Substitutions in a nanobody modelled against a DUF2783 domain-containing protein

The target was a DUF2783 domain-containing protein from Betaproteobacteria, represented by this sequence: MQSKDLYAGALTLVLRHDLTGCAQSAHQAVDLLQRLAALPTADSDTRSLCEQMCERLLDEVEHAT

The starting nanobody, numbered sequentially along the chain like the target, was: EVQLVESGGGLVQAGGSLRLFCAASGFTARNYIMAWLRQAPGKRREWVALITYLSYTEYADSVKDRFTISRDNAKNTVSLQMNSLKPEDTAIYFCARLGASGYALWGQGTQVTVSS

Modelled complex:
């Protein structure tokens, strides 16, 4: 598993969602953030930030309707 | 009120198969990394498998190609299909939710015993 690709992908999708409102980008970002948090090399700060961003993104897409 | 309840454990002969189920309540399981862990007698709890929001899966090397994690979002359940079971798979199996503090939420577990 290539962690740098997960970081770059997650950053891109979070930014696309924030700038354009694209819900599919938020769904995809949640998945990549979860995979980052699951890496055995992830420290607790990374896991916490990934979890917090996932919660925010899920809340945003669930309340967009 | 948030809880996980495992089921489906039992006694099975080596080479056999078993399917475990995990019922989640009080939260939407799809929104979290859900995992199976196991603890054999006298050993530390070890990670077995996980599934992510979009169904990306990972497995411990010891169970790879024999176990399959899956999820039924309509029933809010997670399953573990265990094939080609070995005596060393004998353990209490736990369903867990990953959070910032690791696997902070898990159920009471279900016993799987694989006899030779």

All structures and outcomes described here came from computational prediction of the binding interface, and none was measured.

For the A104D variant, predicted affinity for the target stayed about level with that of the starting design. This CDR3 position made no steady contact with the target as either alanine or aspartate, so the added negative charge had no evident partner. The binder's Thr52 lost its packing against target Gln34, at no apparent cost. The starting design remained the current lead.

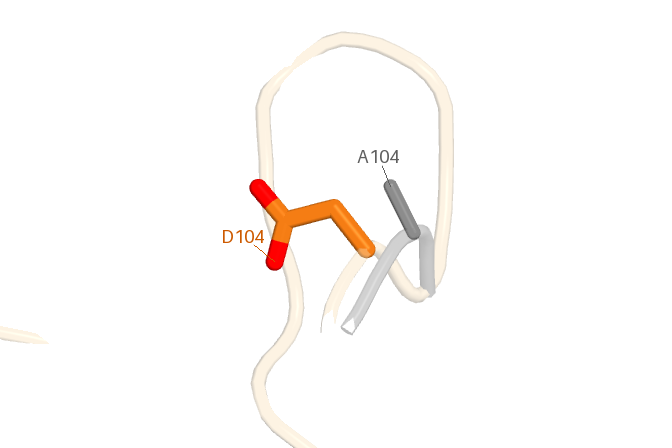
Close-up of A104D, with the old side chain in gray and the new one in orange; target residues, blue in these views, are too distant to be drawn here. Dashes in these pictures mark polar contacts in a single prediction; only those that persist from model to model count as bonds in the text.

With the N31K substitution in CDR1, the nanobody was predicted to bind much more strongly. Asn31 had hydrogen-bonded to target Glu62, packed against Leu58 and formed a backbone hydrogen bond to Gln34. Lysine kept the last two interactions and replaced the first with a salt bridge. Its long aliphatic stem and positive tip probably suited a site where a leucine lay near an acidic residue. Elsewhere, binder Ile33 gained packing against target Ala38 and binder Leu98 against Ala37 and Ala38, while Thr52 lost its packing on Gln34, so the benefit may have extended beyond the charge pair. This variant became the current lead.

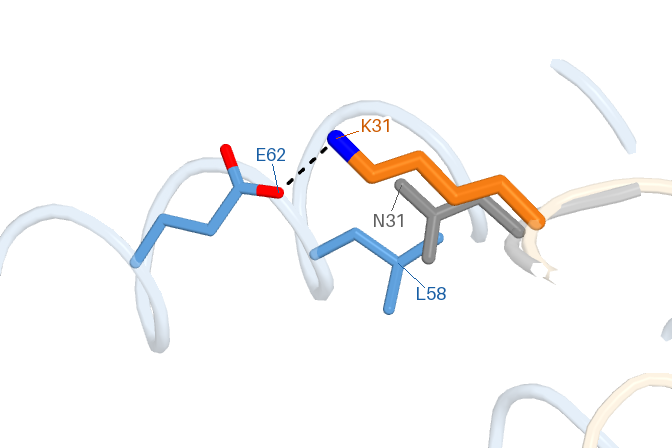
Close-up of N31K with target Leu58 and Glu62.

G102I yielded a binder expected to grip the target far less firmly than the current lead. Gly102, in CDR3, had only grazed target Arg47, and with isoleucine there the complex could not be modelled with confidence. A bulky, branched residue may have crowded the site or denied the loop a conformation open to glycine. Gly102 was retained.

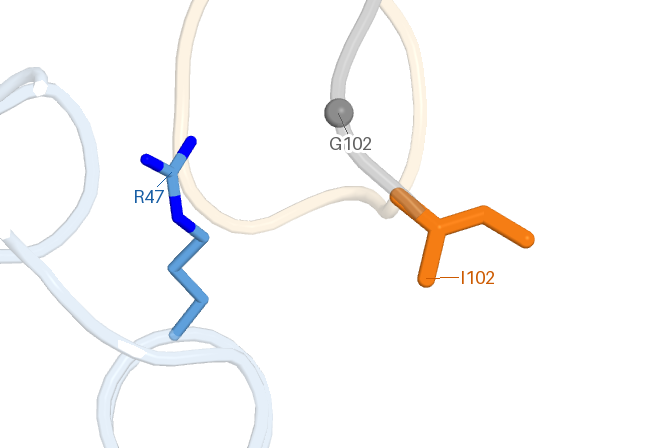
Close-up of G102I with target Arg47.

For the Y56F variant, computed affinity was essentially that of the current lead. Tyr56, in CDR2, had packed against target Arg35, and phenylalanine did the same. Aromatic rings pack well along an arginine side chain, and the tyrosine hydroxyl appeared to add little. The lead was unchanged.

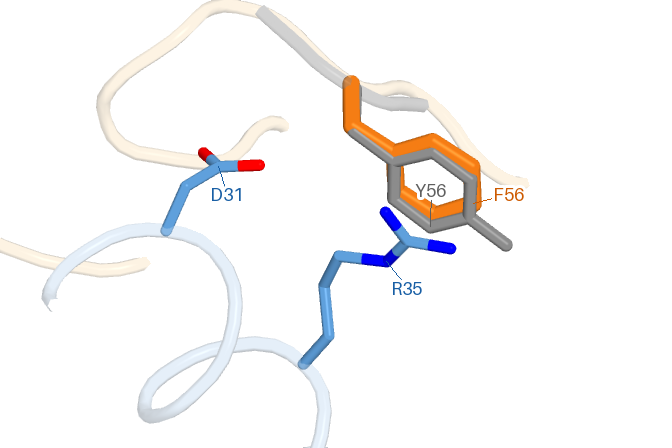
Close-up of Y56F with target Asp31 and Arg35.

When the same position was changed by Y56H, the nanobody was predicted to bind about as strongly as the current lead. The smaller, more polar imidazole also packed against target Arg35, suggesting that any of several flat rings could serve here. Tyr56 stayed in place.

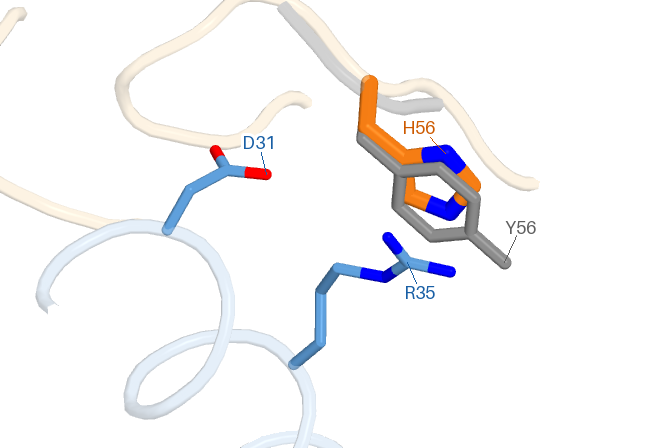
Close-up of Y56H with target Asp31 and Arg35.

L54F gave a binder whose modelled hold on the target was much weaker than the current lead's. Leu54, in CDR2, had packed against target Gln28 and Asp31 and made a backbone hydrogen bond to Asp31. The phenylalanine variant had no reliable placement on the target. Although both residues are hydrophobic, the larger, rigid ring may not have fitted where leucine lay against the helix. The substitution was not kept.

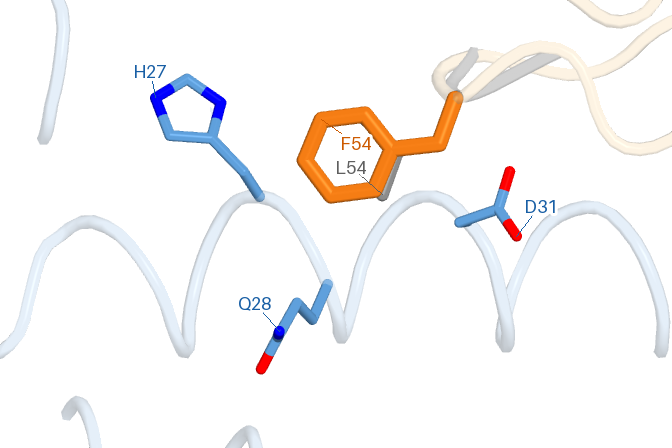
Close-up of L54F with target His27, Gln28 and Asp31.

In the Y53L variant, predicted affinity fell far below that of the current lead. Tyr53, also in CDR2, had hydrogen-bonded to target His27, packed against His27, Val30 and Leu58, and formed backbone hydrogen bonds to Asp31 and Gln34. With leucine, no dependable model of the complex emerged. Leucine lacks both the broad ring and the hydroxyl, and hydrophobic character alone was apparently insufficient. Tyr53 was retained.

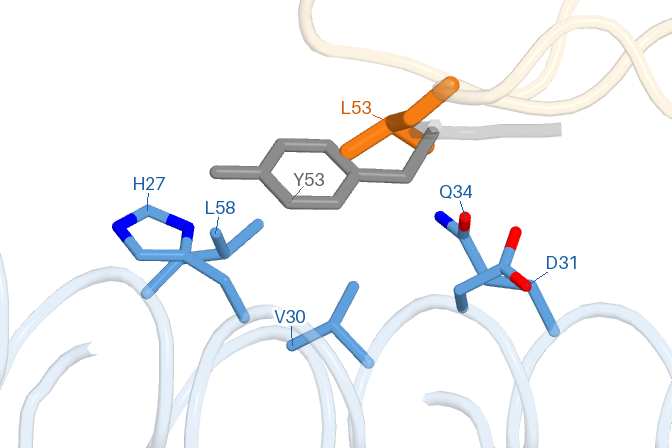
Close-up of Y53L with target His27, Val30, Asp31, Gln34 and Leu58.

Carrying G99P in CDR3, the nanobody was expected to bind much less strongly than the current lead. Gly99 had made only marginal contact with target Arg47 and Glu51, yet the proline variant could not be confidently positioned. Proline restricts the backbone and removes its amide hydrogen, either of which could have disturbed the loop between binder Leu98 and Ala100, both in contact with the target. The lead kept its glycine.

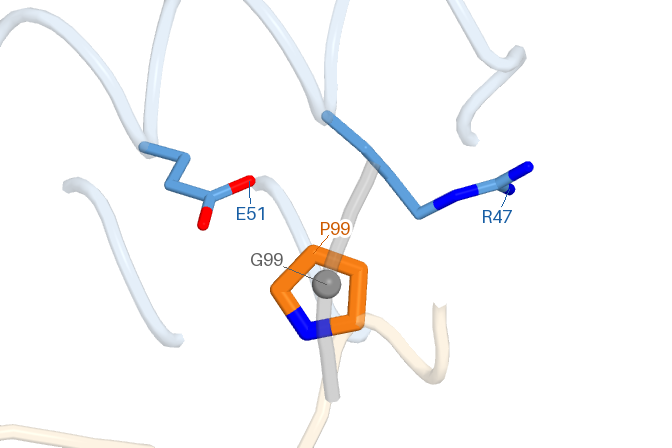
Close-up of G99P, laid onto the earlier design's pose, with target Arg47 and Glu51.

L98V produced a binder predicted to grip far less firmly than the current lead. Leu98, in CDR3, had packed against target Ala37 and Ala38, whereas valine made no lasting contact. Binder Ile33 also lost its packing on Ala38, and new packing between binder Ala100 and target Arg47 did not compensate. Valine was probably too short to reach the small hydrophobic patch offered by the two alanines. Leu98 was retained.

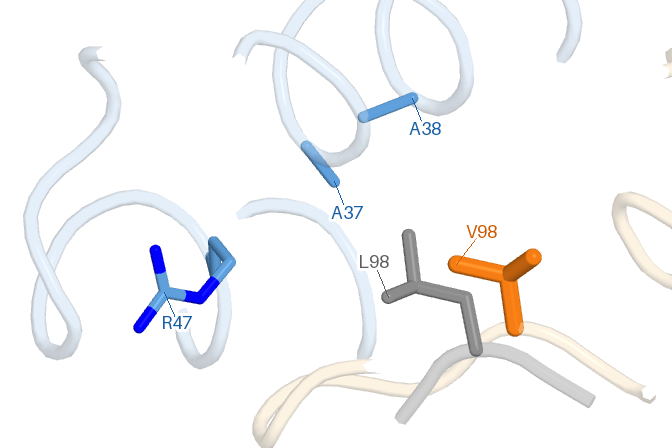
Close-up of L98V with target Ala37, Ala38 and Arg47.

For the A100V variant, computed affinity dropped sharply relative to the current lead. Ala100 had packed against target Ser48 and made a backbone hydrogen bond to Arg47. Valine kept neither and made a backbone hydrogen bond to Glu51 instead. Binder Leu98 lost its packing on Ala37 and Ala38, and Ile33 its packing on Ala38, suggesting that the extra bulk displaced CDR3 from its seat. The lead did not change.

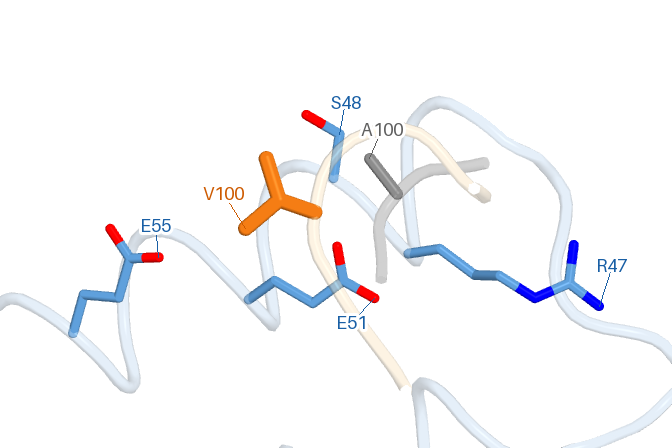
Close-up of A100V with target Arg47, Ser48, Glu51 and Glu55.

With Y53P, the nanobody was predicted to bind far more weakly than the current lead. The variant's position on the target was uncertain. Proline could supply neither the aromatic surface that had met target His27, Val30 and Leu58 nor the side-chain hydrogen bond to His27, and it may also have distorted the backbone that bonded to Asp31 and Gln34. Tyr53 was again retained.

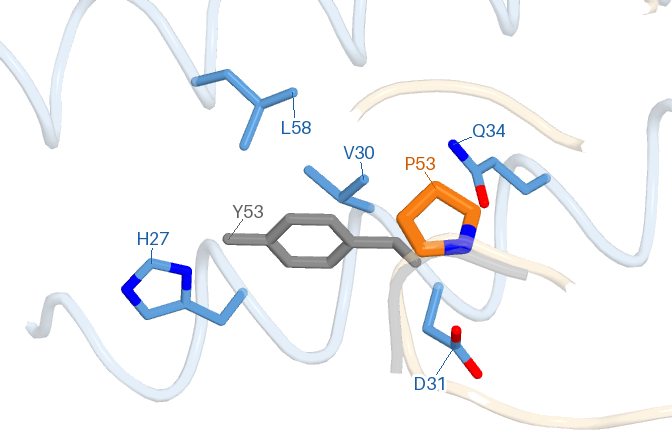
Close-up of Y53P, laid onto the earlier design's pose, with target His27, Val30, Asp31, Gln34 and Leu58.

M34I yielded a binder expected to grip the target more firmly than the current lead. Neither methionine nor isoleucine at this CDR1 position touched the target steadily, and the neighboring Ile33 lost its packing on target Ala38, so the contacts did not explain the gain. This side chain usually points into the nanobody core, where isoleucine might have supported the loop differently. The N31K/M34I variant became the current lead.

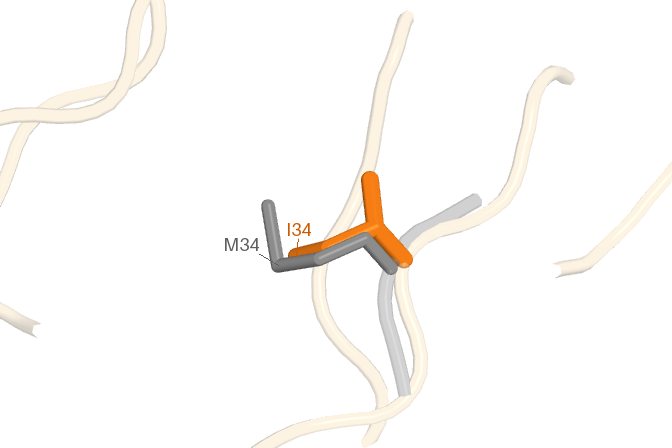
Close-up of M34I, with no target residue near enough to be drawn.

For the Y53V variant, predicted affinity was far lower than that of the current lead. Tyr53 had kept all its interactions in that lead, including the hydrogen bond to target His27 and the packing on His27, Val30 and Leu58, whereas valine gave no trustworthy complex. Together with the leucine and proline variants, this pointed to a need for tyrosine's ring, its hydroxyl or both. The substitution was set aside.

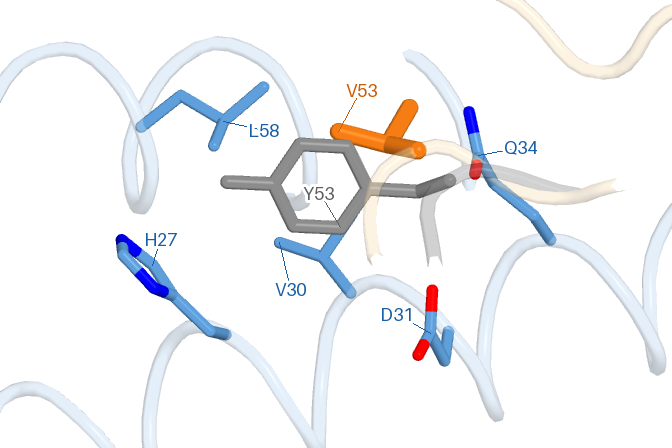
Close-up of Y53V with target His27, Val30, Asp31, Gln34 and Leu58.

When I33E was introduced into CDR1, binding was predicted to be much weaker than for the current lead. Ile33 had packed against target Gln34, and the glutamate variant could not be placed with confidence. A carboxylate is costly to shield from water, and it was probably ill suited to a nonpolar packing role near target Ala37 and Ala38. The lead was unchanged.

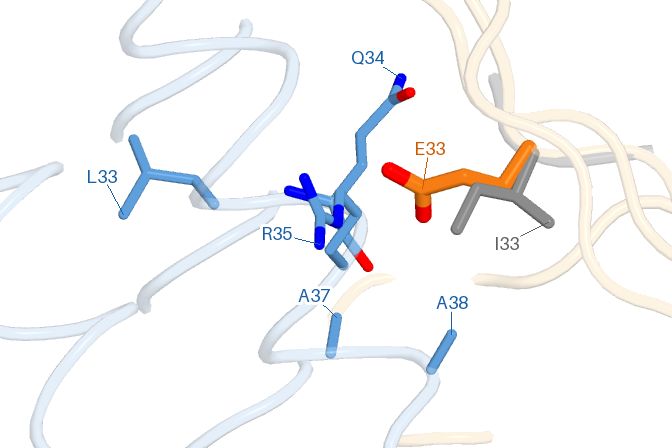
Close-up of I33E, laid onto the earlier design's pose, with target Leu33, Gln34, Arg35, Ala37 and Ala38.

A100N gave a binder with a far looser modelled grip than the current lead. In that lead, Ala100 had packed against target Ser48 and formed backbone hydrogen bonds to both Arg47 and Glu51. Asparagine only brushed Ser48 and Glu51. Binder Gly99 also lost its backbone hydrogen bond to Arg47, and Leu98 its packing on Ala37. Since both a polar and a nonpolar replacement had fared poorly, size was the likelier constraint, with a small residue letting the backbone approach the target helix. Ala100 was retained.

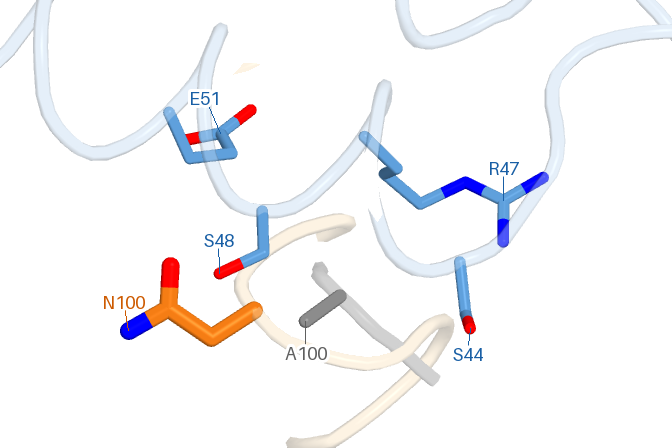
Close-up of A100N with target Ser44, Arg47, Ser48 and Glu51.

In the L54N variant, computed affinity fell well below that of the current lead. Leu54 had packed against target His27, Gln28 and Asp31. Asparagine kept the packing and backbone hydrogen bond with Asp31 and added a hydrogen bond to the His27 backbone, but no longer packed on His27 or Gln28. The new polar bond apparently did not repay the lost packing. Considered with L54F, this suggested that both the shape and the nonpolar surface of leucine mattered, and the lead kept Leu54.

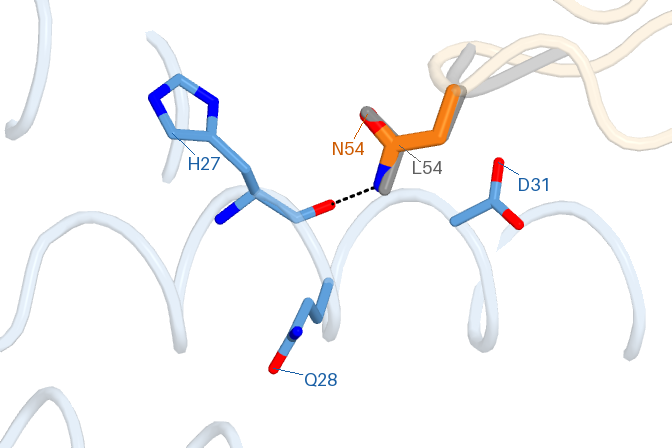
Close-up of L54N with target His27, Gln28 and Asp31.

With L98W, the nanobody was expected to bind much less strongly than the current lead. Tryptophan preserved leucine's packing on target Ala37 and Ala38 and extended it to Arg47, but binder Gly99 lost its backbone hydrogen bond to Arg47. The large indole may have shifted the loop, so that broader contact came with a poorer fit. With valine seemingly too short and tryptophan too large, Leu98 was retained.

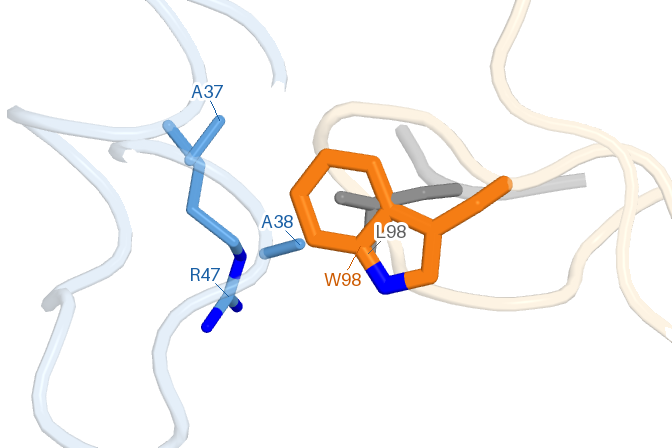
Close-up of L98W with target Ala37, Ala38 and Arg47.

I33V yielded a binder predicted to grip the target more firmly than the current lead. Valine packed against target Gln34 as isoleucine had, and binder Leu98 gained packing on Arg47. Unlike glutamate, valine kept the position nonpolar and branched, and being one carbon smaller than isoleucine it may have let CDR3 settle more closely. The substitution was carried forward.

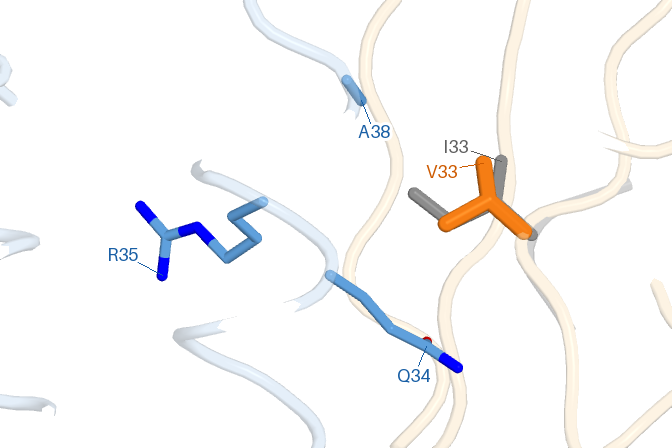
Close-up of I33V with target Gln34, Arg35 and Ala38.

The best design overall was N31K/I33V/M34I, which had a confidently modelled interface and was predicted to bind far more strongly than the starting nanobody. Its sequence was: EVQLVESGGGLVQAGGSLRLFCAASGFTARKYVIAWLRQAPGKRREWVALITYLSYTEYADSVKDRFTISRDNAKNTVSLQMNSLKPEDTAIYFCARLGASGYALWGQGTQVTVSS

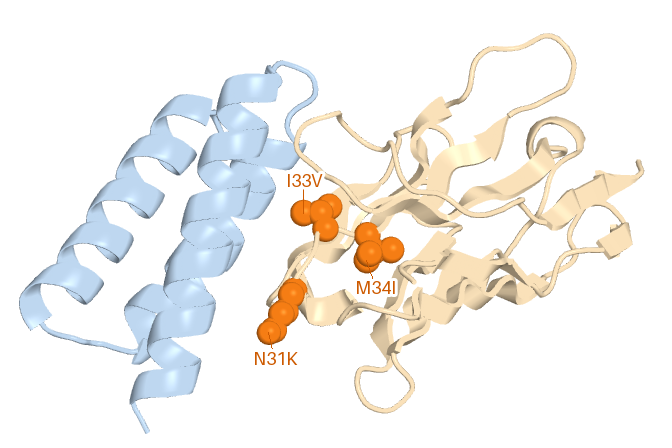
The whole final complex, with the target in pale blue, the binder in pale orange and the side chains that differ from the start as orange spheres.

Taken together, the predictions favored a binder that met the target's helical surface with all three CDRs. In CDR1, they favored lysine at position 31, paired with target Glu62 and lying against Leu58, and a compact nonpolar residue at 33 against Gln34, with valine preferred to isoleucine. Isoleucine was preferred to methionine at 34, without direct contact. In CDR2, they favored tyrosine at 53 against target His27, Val30 and Leu58, and leucine at 54 against Gln28 and Asp31. Binder Thr52 hydrogen-bonded to Asp31 but was never varied, while position 56 accepted tyrosine, phenylalanine or histidine against Arg35. In CDR3, they favored leucine at 98 over target Ala37, Ala38 and Arg47, followed by the small Gly99 and Ala100, whose backbone bonded to Arg47 and, for Ala100, to Glu51. Position 104, away from the target, tolerated aspartate. The predictions disfavored a negative charge at 33, aliphatic residues or proline at 53, a bulky ring or polar amide at 54, a shorter or much larger side chain at 98, and added bulk or rigidity at 99, 100 and 102.